The surface that the binder covers on bacterial RNA 2'-phosphotransferase is mostly helical. It includes a short helix with its neighbouring strand and loops, and a long helical stretch where alanines and other nonpolar residues lie among charged side chains. The binder is a 66-residue minibinder, with an N-terminal loop followed by three helices.

Target sequence: MARRHHQIKVNELSRMLVYLLGHRPAEFGVVPSREGFVPVKELLKALHEEPGWCYVRQSHINEVLLGNDRHLFETEGSRIRTLERRWDIHLEEAFLENLPGILLTPVRRRAHPVVLEKGLIPAPGKLLVFTADQSMAKRIGRRQDPDPVLIQVEAEKARREGVLFYAFDTLYLSREVPARYIAGPPVRKAVLKAAAEKEARRIEETRLADAFSAGAFPLDPARDPAPHRKQKGKKPKGWKESARKMRRKRK

Starting binder: SPPWYALYQGGDGEDDEIADEFLVYMAVVLYYRKNPEPELARRYGELAAMTDEELFAEFLRWRHLR

All structures and outcomes described here are computed predictions, and none has been measured in an experiment. Each variant makes one swap in the running best, which at first is the starting binder.

## Variant 1: Y5I

Y5I puts a branched aliphatic side chain in the binder's N-terminal loop, where tyrosine rests against target I121. The binder with Y5I is predicted to be comparable to the running best, so the swap is not kept.

The pose shifts, but isoleucine meets the same target residue. This nonpolar contact apparently does not need an aromatic ring.

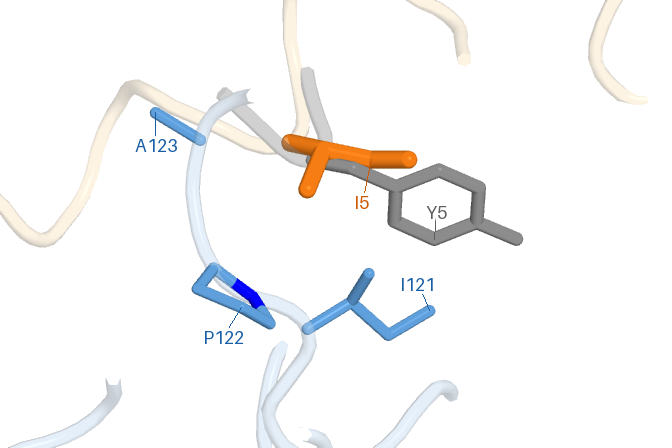
Y5I beside target I121, P122 and A123, with the old side chain in gray, the new one in orange and target residues in blue. Only one of the repeated predictions is pictured each time, with dashes for its possible hydrogen bonds; a bond that most other predictions lack is treated as absent in the text.

## Variant 2: G10D

In the same loop, G10D adds an acidic side chain to a glycine that only grazes target R108 and Q144. The computed call is no difference, and glycine stays.

Aspartate brushes target K45 and Q144 without forming a salt bridge. As the binder moves, its Y8 gains contact with target A123 and its W62 loses target I203, changes that may offset each other.

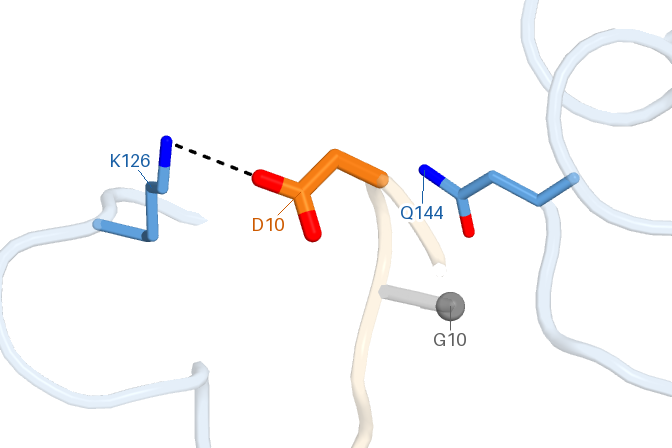
G10D near target K126 and Q144, with the old binder laid onto the new pose.

## Variant 3: H64D

H64D places a negative charge near the end of binder helix 3, where histidine has no lasting contact with the target. The swap leaves predicted binding as it is and is set aside.

In a shifted pose, aspartate skims target W239, A243 and R244. Such glancing contact probably offers little, even with an arginine nearby.

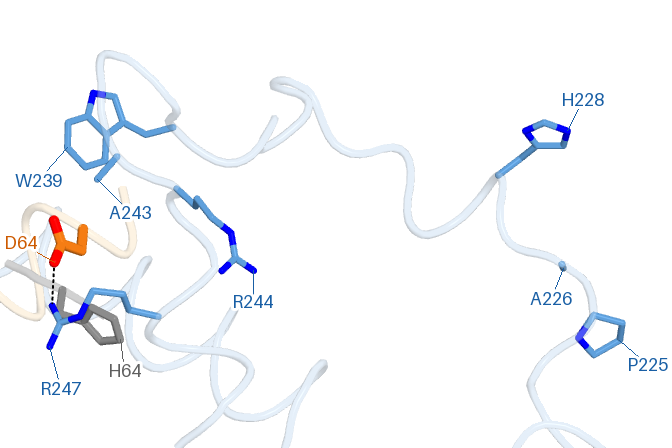
H64D with target residues including H228, W239, A243, R244 and R247.

## Variant 4: L23K

L23K introduces lysine into binder helix 1, where leucine sits against target R110, A111 and V114. With L23K, the modelled complex seems more loosely bound, so leucine stays.

The variant cannot be placed reliably, which leaves its contacts unknown. A likely explanation is that lysine brings a charge into a nonpolar contact, where shedding water is costly, and close to the positive target R110.

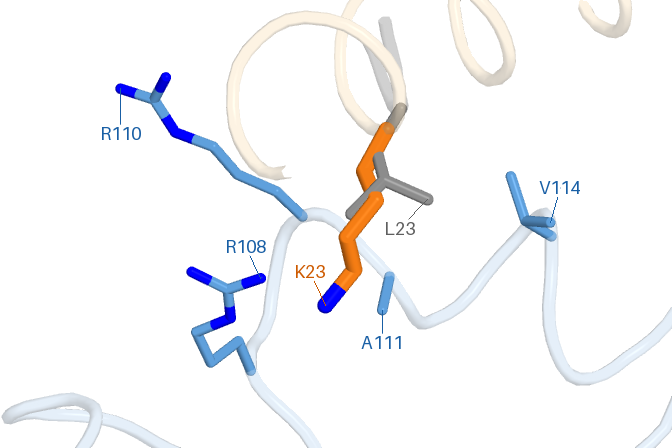
L23K laid onto the earlier design's pose, among target R108, R110, A111 and V114.

## Variant 5: D12Y

D12Y replaces a binder loop aspartate that forms a salt bridge with target K41. This binder is expected to bind about as well as the running best and is not carried forward.

The pose changes, and tyrosine finds no steady partner. The lost bridge seems to contribute little, as is common for charge pairs exposed to water.

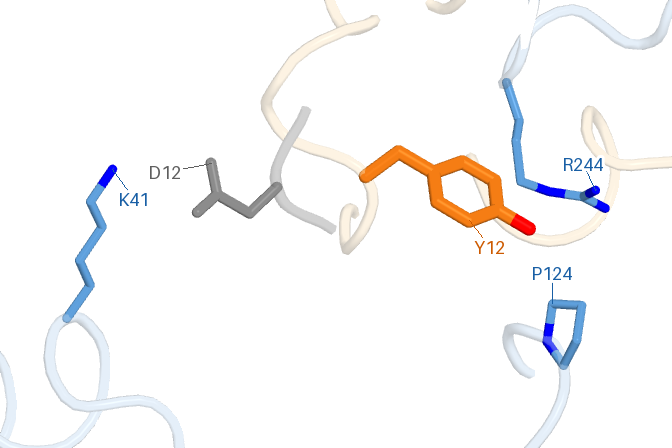
D12Y with target K41, P124 and R244.

## Variant 6: Y8V

Y8V shrinks a binder loop residue whose backbone hydrogen-bonds to that of target R108, and which also lies against target V115 and L120. The prediction calls it no different, and tyrosine is retained.

No dependable pose emerges, so the contacts cannot explain why valine is tolerated.

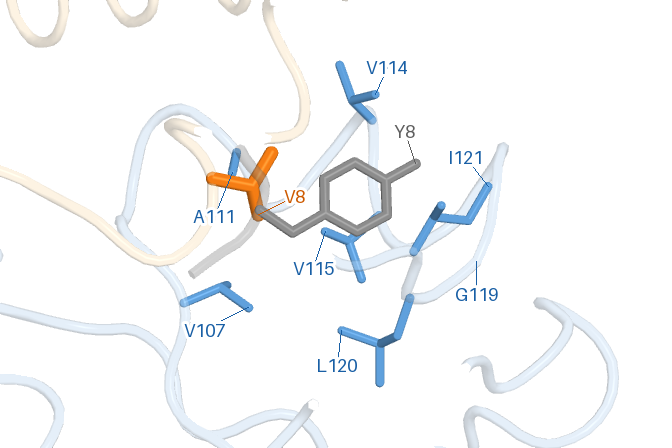
Y8V with target residues including V107, V114, V115 and L120.

## Variant 7: H64Y

H64Y puts a larger aromatic ring in place of the helix 3 histidine, which lacks a steady target partner. Computed binding stays about where it is, and so the running best is unchanged.

Tyrosine leans on target R247 in an altered pose. Aromatic rings often pair well with arginine, but an added contact need not bring a net gain.

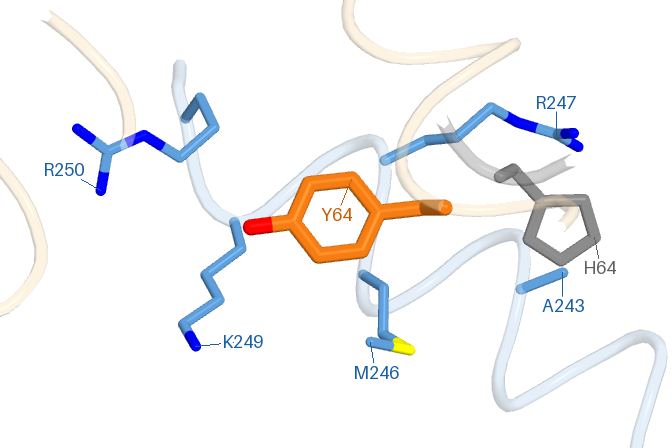
H64Y near target M246, R247 and R250, with the old binder laid onto the new pose.

## Variant 8: H64A

H64A cuts the same unengaged histidine back to a methyl group. With H64A, the predicted complex seems more tightly bound, and this variant becomes the running best.

The pose shifts, yet alanine only grazes target R247, so direct contact does not explain the gain. Alanine favors helices more than histidine, aspartate or tyrosine does, and it may steady the end of helix 3.

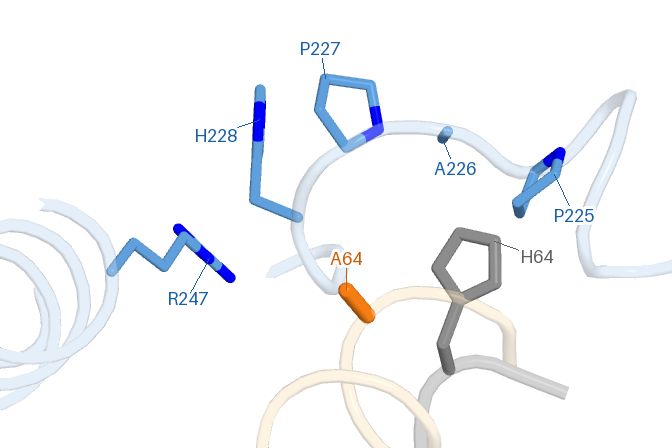
H64A with target P225, A226, P227, H228 and R247.

## Variant 9: L7F

L7F enlarges a binder loop leucine that, in the running best, only brushes target R108. The binder with L7F is a comparable hit in the prediction, and leucine stays.

Phenylalanine settles against target V107, A111 and V115, with a backbone hydrogen bond to target R108. In the shifted pose, binder Y8 also reaches target L128 and binder V24 reaches target R110. These richer contacts do not explain the flat outcome, though rearranging the loop may carry a cost.

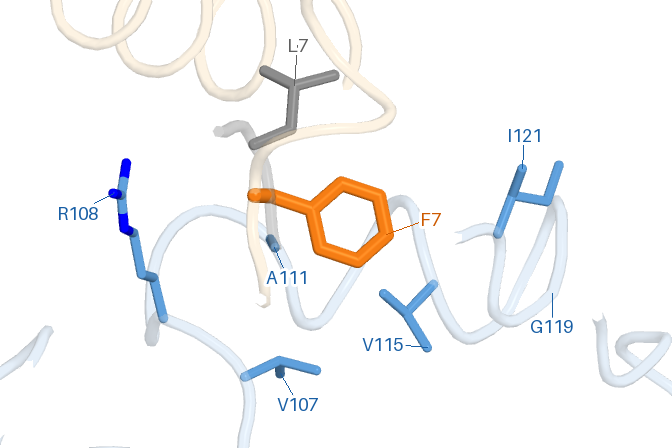
L7F among target V107, R108, A111 and V115.

## Variant 10: Y8F

Y8F removes the hydroxyl from the binder tyrosine that touches target V115 and L120 and pairs backbones with target R108. The computed call is worse, and the swap is dropped.

There is no trustworthy pose to inspect. The hydroxyl may help in this background, but it cannot be a general requirement, since valine lacks it and is tolerated in the starting binder.

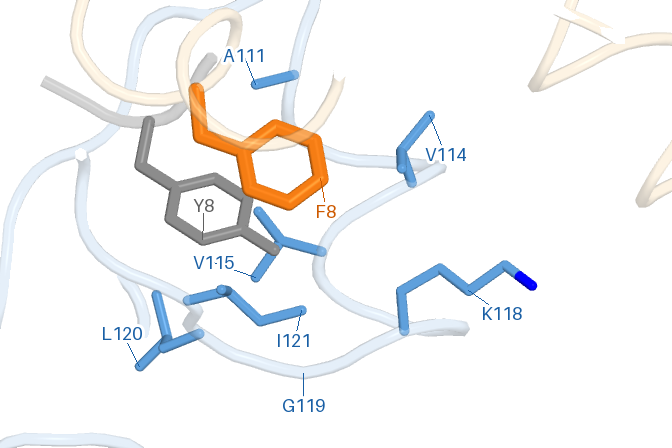
Y8F with target residues including V114, V115, K118 and L120.

## Variant 11: Y8L

Y8L offers leucine in place of the same tyrosine ring, next to target V115 and L120. Its predicted effect is to weaken binding, so tyrosine remains.

Again the pose is uncertain. Nonpolar character alone seems insufficient here. Leucine and phenylalanine are tested with H64A present and valine without it, so their different outcomes could reflect either the side chain or the background.

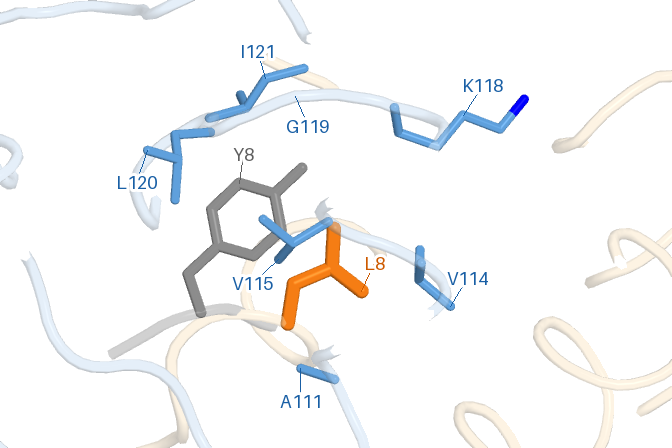
Y8L with target residues including A111, V115, L120 and I121.

## Variant 12: L65A

L65A trims a leucine at the end of binder helix 3 that makes only faint contact with target A222. With this swap, the modelled complex seems more tightly bound, and L65A joins H64A in the running best.

The binder repositions, with its A65 against target D210 and its R66 against target T206. A smaller side chain plausibly lets the binder's tail lie closer to the long target helix.

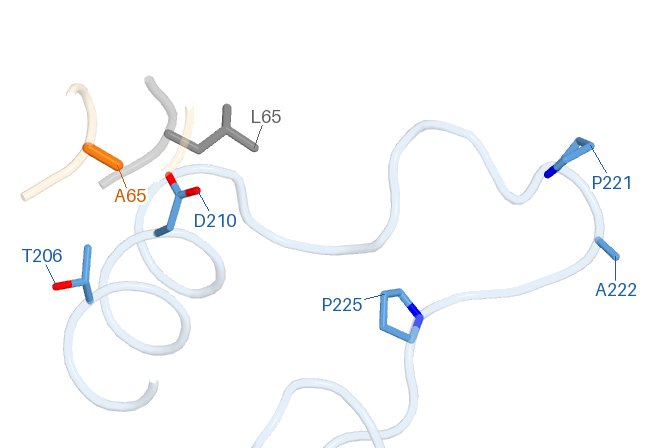
L65A with target T206, D210, P221, A222 and P225.

## Variant 13: R43A

R43A removes an arginine in binder helix 2 that forms a salt bridge with target E204 but also sits near the positive target R207. The binder with R43A is predicted to be a far stronger hit than the running best, and the swap is carried forward.

Alanine nestles against target A200 and E204, with backbone hydrogen bonds to target E204 and R207. Removing bulk and charge repulsion probably lets the helices approach closely enough to outweigh the lost bridge.

The shift also brings binder V28 onto target A195, binder Y31 onto target K189, and binder R33 near the like-charged target K118. Binder Y8 and Y32 lose target L120 and A196, respectively.

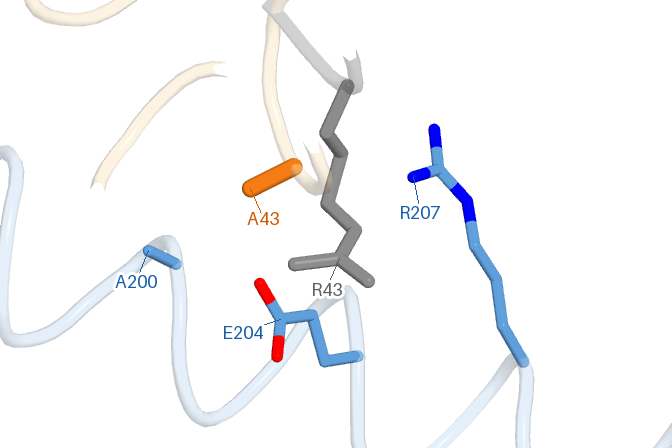
R43A beside target A200, E204 and R207, with the old binder laid onto the new pose.

## Variant 14: W62L

W62L replaces a tryptophan in binder helix 3 that covers target R202, I203 and T206 and hydrogen-bonds to the last of these. The predicted call is no difference, so tryptophan stays.

Leucine keeps only the packing against target T206. In the new pose, binder R61 forms a salt bridge with target D210, while binder V24 and K34 lose their packing against target E199 and E117, respectively. The new bridge may make up for some of the losses.

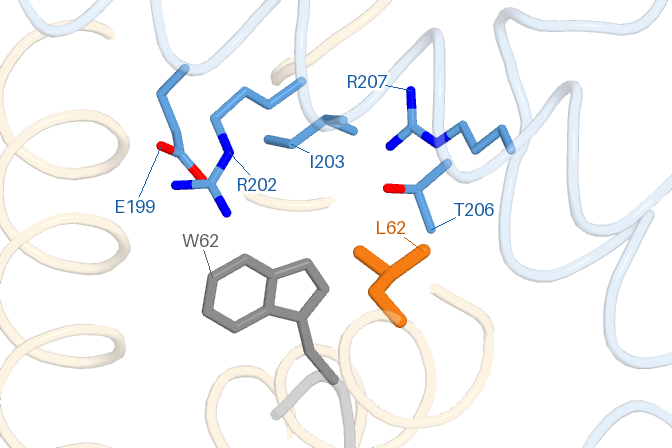
W62L with target E199, R202, I203, T206 and R207.

## Variant 15: V28W

V28W puts a bulky ring in binder helix 1, where valine fits against target A195, A196 and E199. The swap weakens computed binding and is not kept.

Tryptophan holds those partners and adds target I203, but the pose moves. Binder Y31 and L40 lose target A196, binder V24 loses target E199, and binder E37 approaches the like-charged target E197. Binder M26 and A43 gain target K118 and I203, respectively, apparently without compensating. The ring probably wedges apart surfaces that otherwise fit closely.

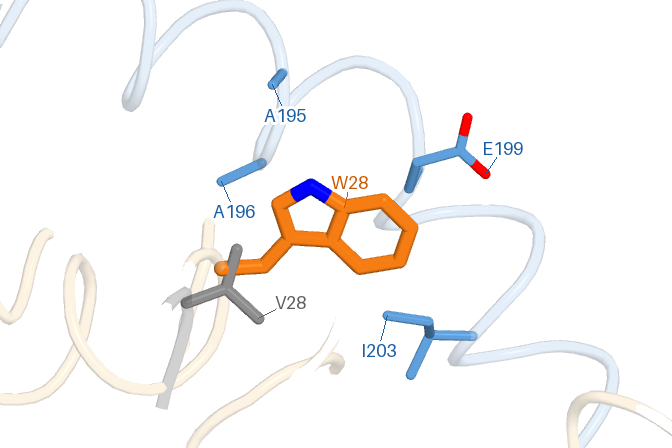
V28W against target A195, A196, E199 and I203.

## The resulting binder

The best design overall is R43A/H64A/L65A. It is predicted to bind far better than the start, and its interface is modelled with confidence.

Final binder: SPPWYALYQGGDGEDDEIADEFLVYMAVVLYYRKNPEPELARAYGELAAMTDEELFAEFLRWRAAR

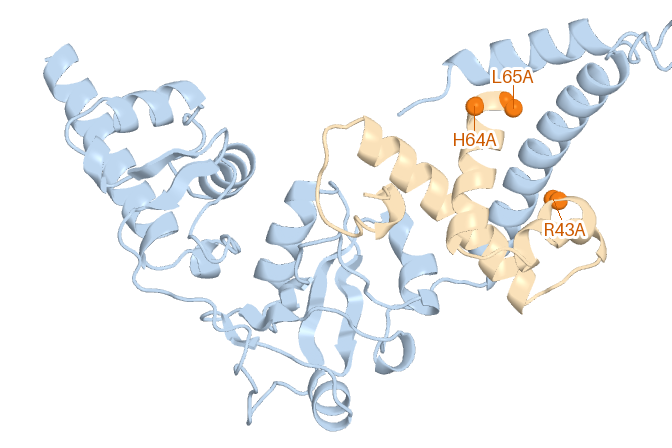
The whole final complex, with the target in pale blue, the binder in pale orange and the R43A/H64A/L65A side chains as orange spheres.

## What this target wants

In the predictions, binder helix 1 carries much of the interface. Its L23, M26, A27 and L30 cover the patch around target P113 and V114, while its V28 and Y31 meet the stretch around target A196. Leucine is favored over lysine at binder position 23, and compact valine over tryptophan at 28. Salt bridges, such as binder D20 to target R108 and binder K34 to target E117, accompany this packing, though no swap tests those pairs.

The predictions favor alanine most strongly at binder position 43, facing target A200, E204 and R207, and also at binder positions 64 and 65. Tyrosine is the safest choice at binder position 8, while positions 5, 7, 10, 12 and 62 tolerate the swaps tried. Overall, the predictions favor a close fit with small side chains along the long target helix, and they argue against putting charge into the nonpolar patch or bulk against the target's alanines.